Scientist: This site on TsaE, a bacterial tRNA-modification protein, mixes exposed hydrophobic side chains with acidic ones. How does a small helical binder cover the greasy parts while satisfying the charges?

The target is: MASEGAQGHHFYLANAEDTQGFGRAMAAAANDGGEQPLVIFLQGDLGAGKTTLSQGFIRAAGHTGAVKSPTYTLVEPYENLATPVYHFDLYRLADPEELEFLGFRDYLEKRCILLIEWPKKGEGFLPPADITINVRVAKREQNQVTSVGRQASIVPASPRGDQLLQTLLGLWQNQNKA

The starting 71-residue minibinder is: GPTFLQRMSRAEQHENMKRVFPLMLHAHDLIADERYAALARAIEANRGLFDAGMFREFVAYFERVRRRHQQ

The two are predicted to dock like this:
Amino acid sequence: MASEGAQGHHFYLANAEDTQGFGRAMAAAANDGGEQPLVIFLQGDLGAGKTTLSQGFIRAAGHTGAVKSPTYTLVEPYENLATPVYHFDLYRLADPEELEFLGFRDYLEKRCILLIEWPKKGEGFLPPADITINVRVAKREQNQVTSVGRQASIVPASPRGDQLLQTLLGLWQNQNKA
Amino acid sequence: GPTFLQRMSRAEQHENMKRVFPLMLHAHDLIADERYAALARAIEANRGLFDAGMFREFVAYFERVRRRHQQ
């Protein structure tokens, strides 16, 4: 009998280039013509690959310069794009209510993509995600050889997130046909 | 309501956040080191980042953080 668990999907990322490629596919899928903020949560431990994924995303969204880490700045904006991207890292946020002092709510009023690392740090003060990506270290065994990569587990949480996942599945399959 | 931030352009909002967030990080460090006179000076020196109502809430917030640390 089908023991089909959560409505998510899993992607194996063998190396940093795969992780950046996944970010590129996410950015392409996020280009969906929507007029409301698209909310993407990135979850995972330190070193799991969230920042590498974000770099791929931001470059594919059209950014041509350095991709700065927002860990100490809270946000890095990328506004000279077809759809502005705001990359948040909440790792150093001490308390979710601190978002009130930082003007976070104003980001929710415009067409944009909110790419949010460490979203649990802002719990109770963030909008609901359209899609959540969990990245973790993963092992794969082939022909008695164990390799270490990453697994991205994708959980949609809105109709817009559902459509994004479907588009992503198609784009990722095409990128890996070679 | 927080009309102060609503009157800012998006670029001004980013610049304000880039100033407030480090202040909050610094305030936590000062509390951890029990440097309360320095904490009060740092908060007051940065009053201009907030309207009056927001500033009162900011001060009240760090008083709560300070009390939790002392317990």

Colleague: All the structures and binding effects here come from a prediction model, with no laboratory measurement behind them. Each round edits the incumbent, the best binder so far, and is judged against it.

Scientist: The first round changes Q to R at position 13, in the binder's first helix, where glutamine hydrogen-bonds to the target's D106. Is predicted binding gained or reduced?

Colleague: Neither; it's about unchanged. Arginine forms a salt bridge with D106, probably just exchanging one adequate polar contact for another. We keep the starting design.

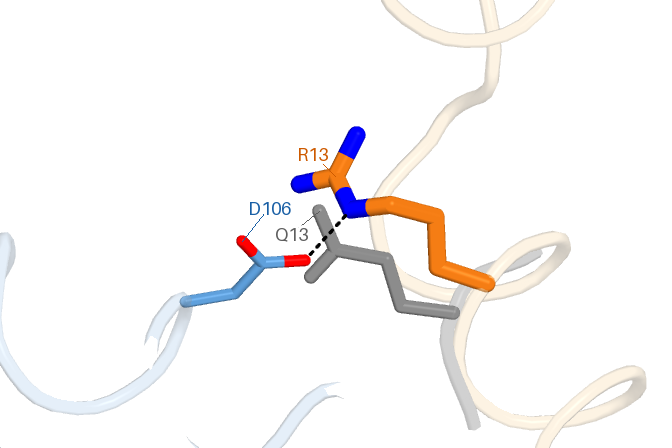
Q to R at position 13 beside the target's D106, with the old side chain gray, the new one orange and target residues blue. Each close-up shows one of several predicted models, with close polar atoms joined by dashes; the text follows the consensus of the predictions, so the two can differ.

Scientist: V20, in the same helix, rests against the target's L102. Would V to Y at position 20 make the binder better?

Colleague: Probably not; it looks far worse in the prediction. Tyrosine still meets L102 but finds no new partner. I suspect its large ring and hydroxyl fit poorly where a compact hydrophobic group sits. Valine stays.

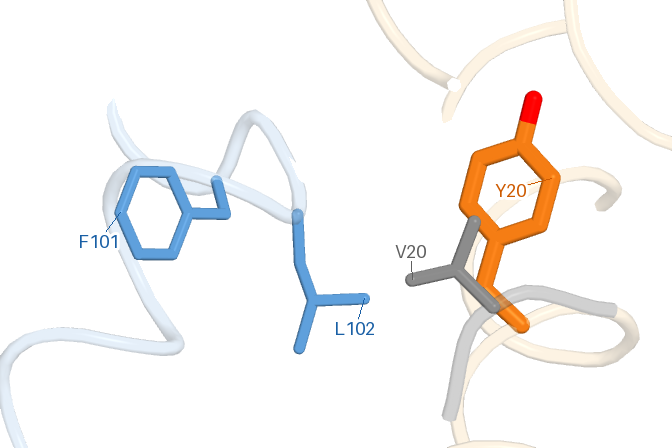
V to Y at position 20, with the target's F101 and L102.

Scientist: P22, also in the first helix, makes no lasting contact with the target. Tell me what P to A at position 22 does to predicted affinity.

Colleague: Raises it greatly, making this the incumbent. Alanine doesn't engage the target either, but the binder's M17, K18 and V20 gain contacts with the target's F88, V75 and F101, respectively, while binder E57 eases off F101. Proline lacks the backbone NH that a helix uses for hydrogen bonding, so replacing it plausibly lets this helix seat better.

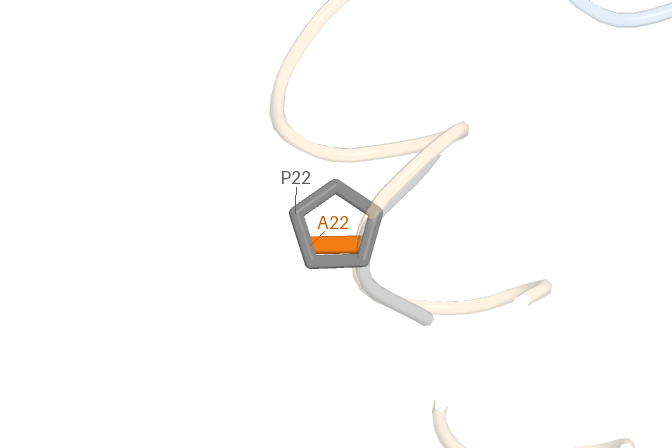
P to A at position 22, with no target residue near enough to draw.

Scientist: N16, on that helix, also lacks a consistent target partner. Is predicted binding enhanced by changing N to R at position 16?

Colleague: Yes, enhanced, and the new incumbent carries both A22 and R16. Arginine hydrogen-bonds to the backbone of the target's F101 and L102, apparently reaching carbonyl oxygens too distant for asparagine. The binder's R10 also picks up contacts with the target's Y107 and E109, which may contribute.

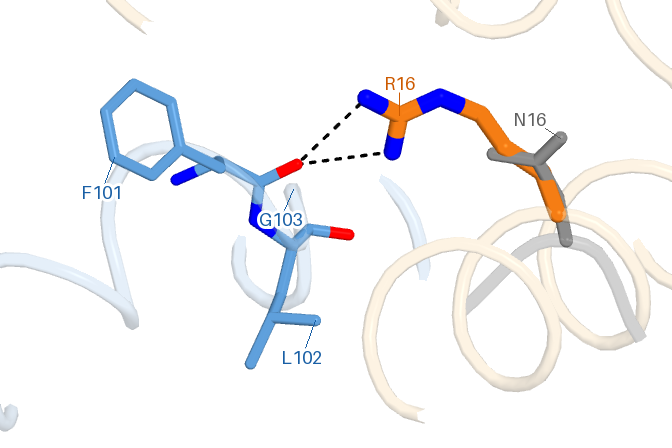
N to R at position 16, with the target's F101, L102 and G103.

Scientist: L5, in the binder's opening loop, lies against the target's D106. Which direction does predicted affinity move with L to T at position 5?

Colleague: Nowhere; it roughly stays put. Threonine hydrogen-bonds to D106, and the binder's H14 gains hydrogen bonds, but its R10 loses the target's Y107 backbone and E109. Those shifts may cancel. The incumbent stands.

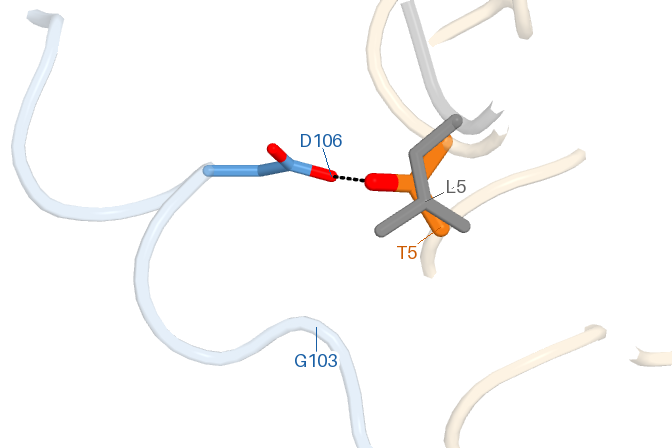
L to T at position 5, with the target's G103 and D106.

Scientist: M54, in the binder's third helix, touches the target's F101. Is modelled binding gained or reduced with M to W at position 54?

Colleague: Neither, so methionine stays. Tryptophan keeps F101, reaches the target's G103 and hydrogen-bonds to its E100 backbone. There seems to be room for a big ring, but methionine may already cover F101 well enough.

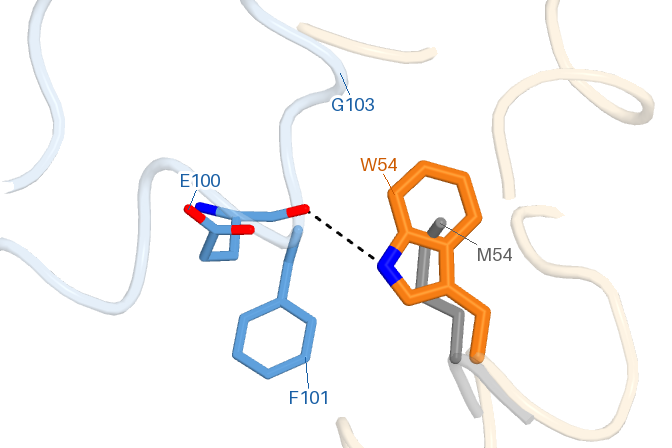
M to W at position 54, with the target's E100, F101 and G103.

Scientist: F21, in the first helix, nestles among the target's T73, L74, R92 and L93. Would F to I at position 21 make the binder better?

Colleague: Probably not; predicted binding is weaker, and we drop the edit. Isoleucine keeps T73 and L74 and meets L102, but loses R92 and L93. The binder's M17 and M24 each shed a contact too. A smaller, branched side chain probably fills this space less well than a flat ring.

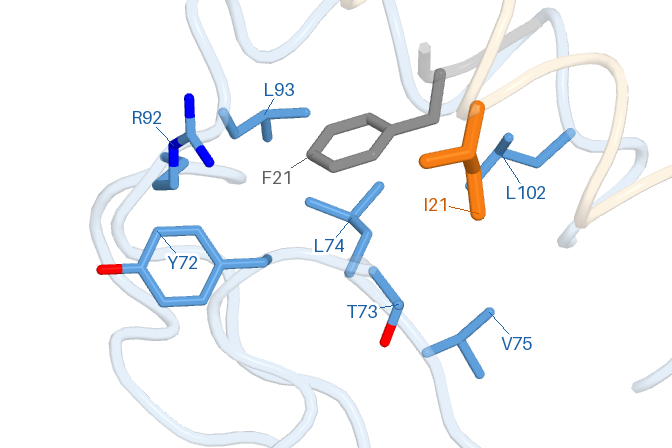
F to I at position 21, with target residues including T73, L74, R92, L93 and L102.

Scientist: R64, in the third helix, forms a salt bridge with the target's E97. Tell me what R to E at position 64 does to computed affinity.

Colleague: Lowers it, so we keep arginine. Glutamate finds no stable partner, and the binder's Y61 loses touch with the target's D95. The likely cost is breaking an ion pair while placing negative charge beside an acidic stretch.

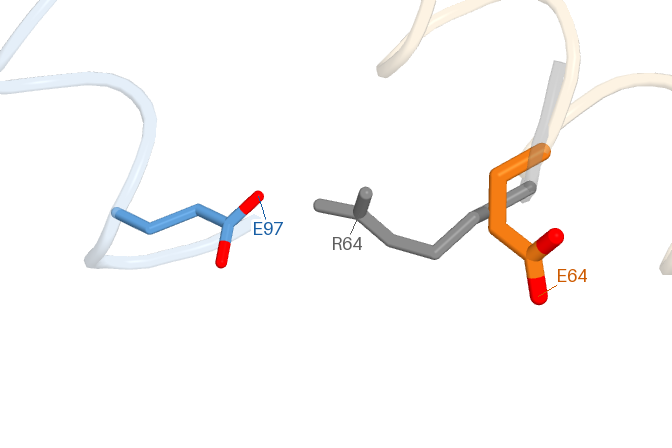
R to E at position 64, with the target's E97.

Scientist: T3, in the opening loop, has no regular contact with the target. Is predicted binding enhanced by the T to S variant at position 3?

Colleague: No, essentially unaltered. Serine only grazes the target's D106. Removing a methyl group this far out presumably matters little, even with a few contacts added along the first helix. The incumbent remains.

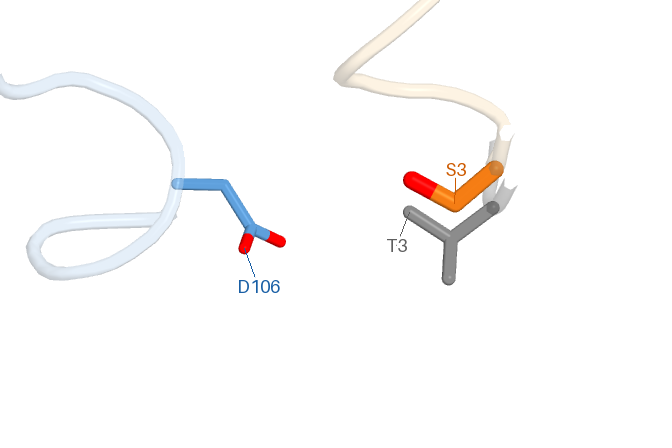
T to S at position 3, with the target's D106.

Scientist: H14, in the first helix, sits against the target's P77 and Y107. Which direction does expected affinity move with H to F at position 14?

Colleague: Nowhere to speak of. Phenylalanine keeps both contacts and adds the target's V75 and Y86, while binder R10 loses its hydrogen bond to the Y107 backbone. Either ring seems to suit this surface, and we retain histidine.

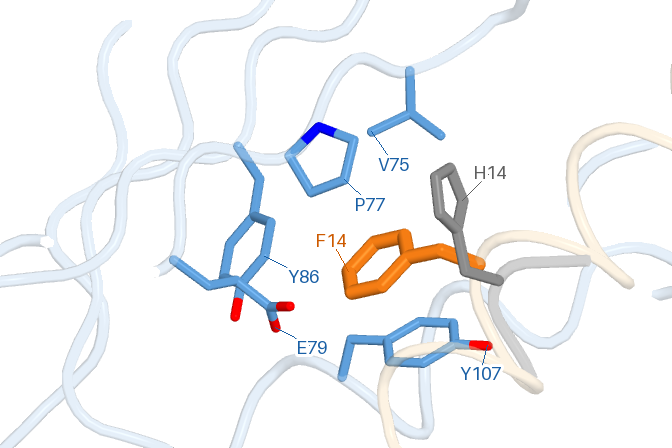
H to F at position 14, with the target's V75, P77, E79, Y86 and Y107.

Scientist: Back to F21 and its target neighbors T73, L74, R92 and L93. Is predicted binding gained or reduced with F to Y at position 21?

Colleague: Neither; it's much the same, and phenylalanine stays. Tyrosine touches the target's Y72, T73, L74 and L102. Like isoleucine, it gives up R92 and L93, so that loss alone can't explain isoleucine's result. Aromatic size and shape seem more important.

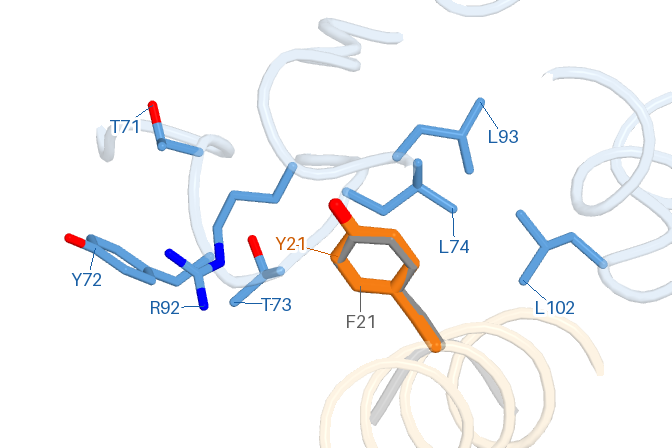
F to Y at position 21, with target residues including Y72, T73, L74 and L102.

Scientist: E57, in the third helix, just brushes the target's F101. Would E to Y at position 57 make the binder better?

Colleague: Probably not; it looks unchanged in the prediction. Tyrosine lies against the target's E97, E100 and F101 and hydrogen-bonds to E97, while binder Y61 loses the target's D95. The contacts don't explain the lack of benefit. We leave the edit behind.

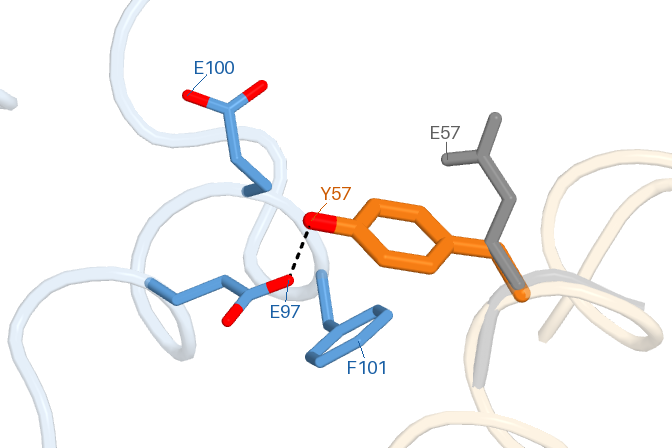
E to Y at position 57, with the target's E97, E100 and F101.

Scientist: H28, in the first helix, touches the target's A94 and hydrogen-bonds to its E98. Tell me what H to F at position 28 does to modelled affinity.

Colleague: Lowers it, so histidine stays. Phenylalanine keeps A94 but cannot hydrogen-bond to E98. The binder's R10 and H14 also rearrange, but they do the same with threonine at position 5 at no net cost, which points toward the missing E98 bond.

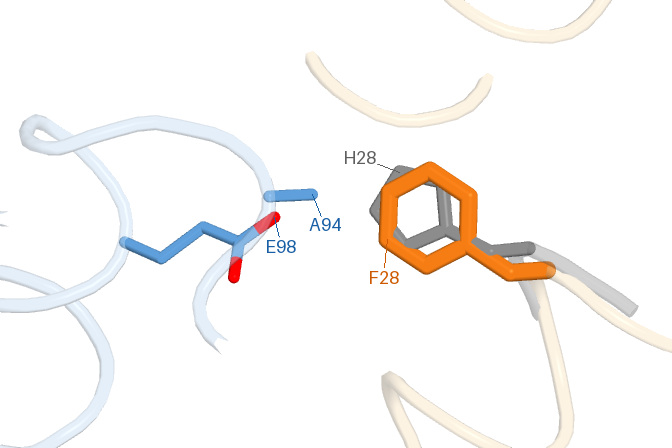
H to F at position 28, with the target's A94 and E98.

Scientist: Y61, in the third helix, spans the target's D95, E97, E98 and F101, and hydrogen-bonds to E98. Is predicted binding enhanced by changing Y to R at position 61?

Colleague: No, essentially unaltered, and tyrosine is retained. Arginine touches all four and forms salt bridges with the three acids. Charged groups are costly to pull out of water, so those pairs may only match what the ring and hydroxyl provide.

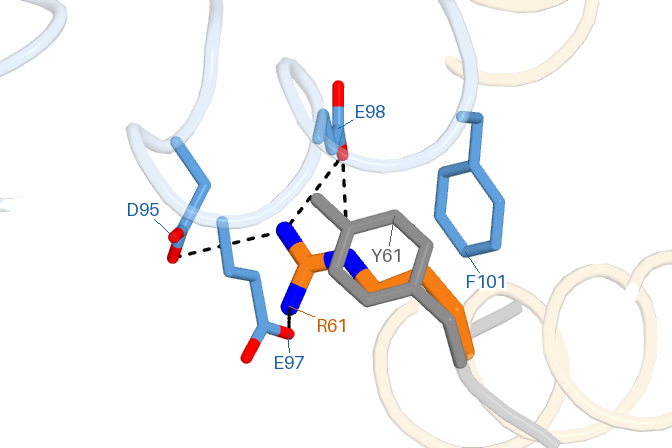
Y to R at position 61, with the target's D95, E97, E98 and F101.

Scientist: Take F21 again, against the target's T73, L74, R92 and L93. Which direction does predicted affinity move with F to W at position 21?

Colleague: Nowhere; it stays about level. Tryptophan contacts the target's L74, R92, L93 and L102 and hydrogen-bonds to its Y72 backbone. All three aromatics fare alike, which suggests that a broad ring matters more than added polar groups. The incumbent holds.

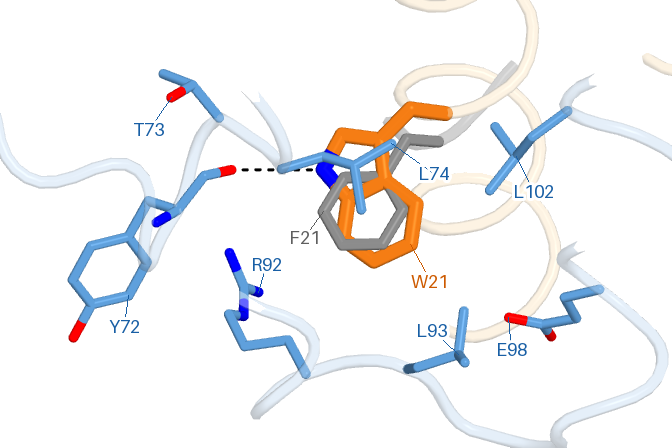
F to W at position 21, with target residues including Y72, L74, R92, L93 and L102.

Scientist: Which design comes out best overall?

Colleague: The one with P to A at position 22 and N to R at position 16. It is predicted to bind far better than the start, with a confidently modelled interface.

Its sequence is: GPTFLQRMSRAEQHERMKRVFALMLHAHDLIADERYAALARAIEANRGLFDAGMFREFVAYFERVRRRHQQ

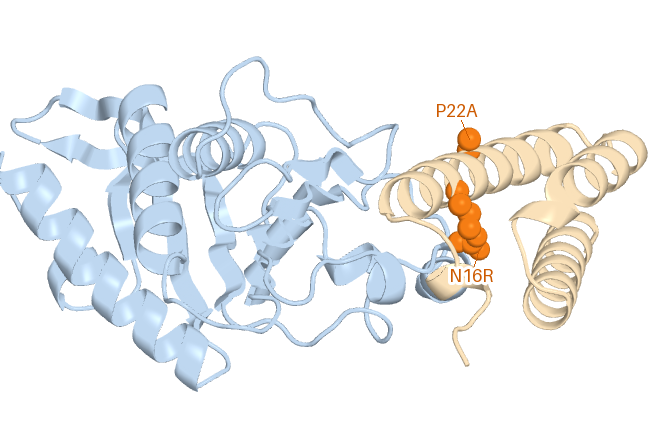
The final complex, with the target pale blue, the binder pale orange and the side chains that differ from the start as orange spheres.

Scientist: So what does this target want from a binder?

Colleague: The predictions favor a hydrophobic center with polar partners around it. The binder's M17, V20, F21, M24, M54 and F58 form that center, covering the target's L74, L93, F101 and L102. Position 21 does best with an aromatic ring and position 20 with compact valine, while 54 tolerates more bulk. The edits leave 17, 24 and 58 unexplored.

Around the center, the predictions favor arginine at 16 for the target's backbone, a hydrogen-bond donor at 28 for its E98, and positive charge at 64 for its E97. Position 61 accepts tyrosine or arginine, and 14 either histidine or phenylalanine.

They argue against proline at 22, tyrosine at 20, isoleucine at 21, phenylalanine at 28 and glutamate at 64. Extra contacts alone often leave predicted affinity unchanged, whereas the largest step comes from alanine at 22, which appears to help the first helix without engaging the target itself.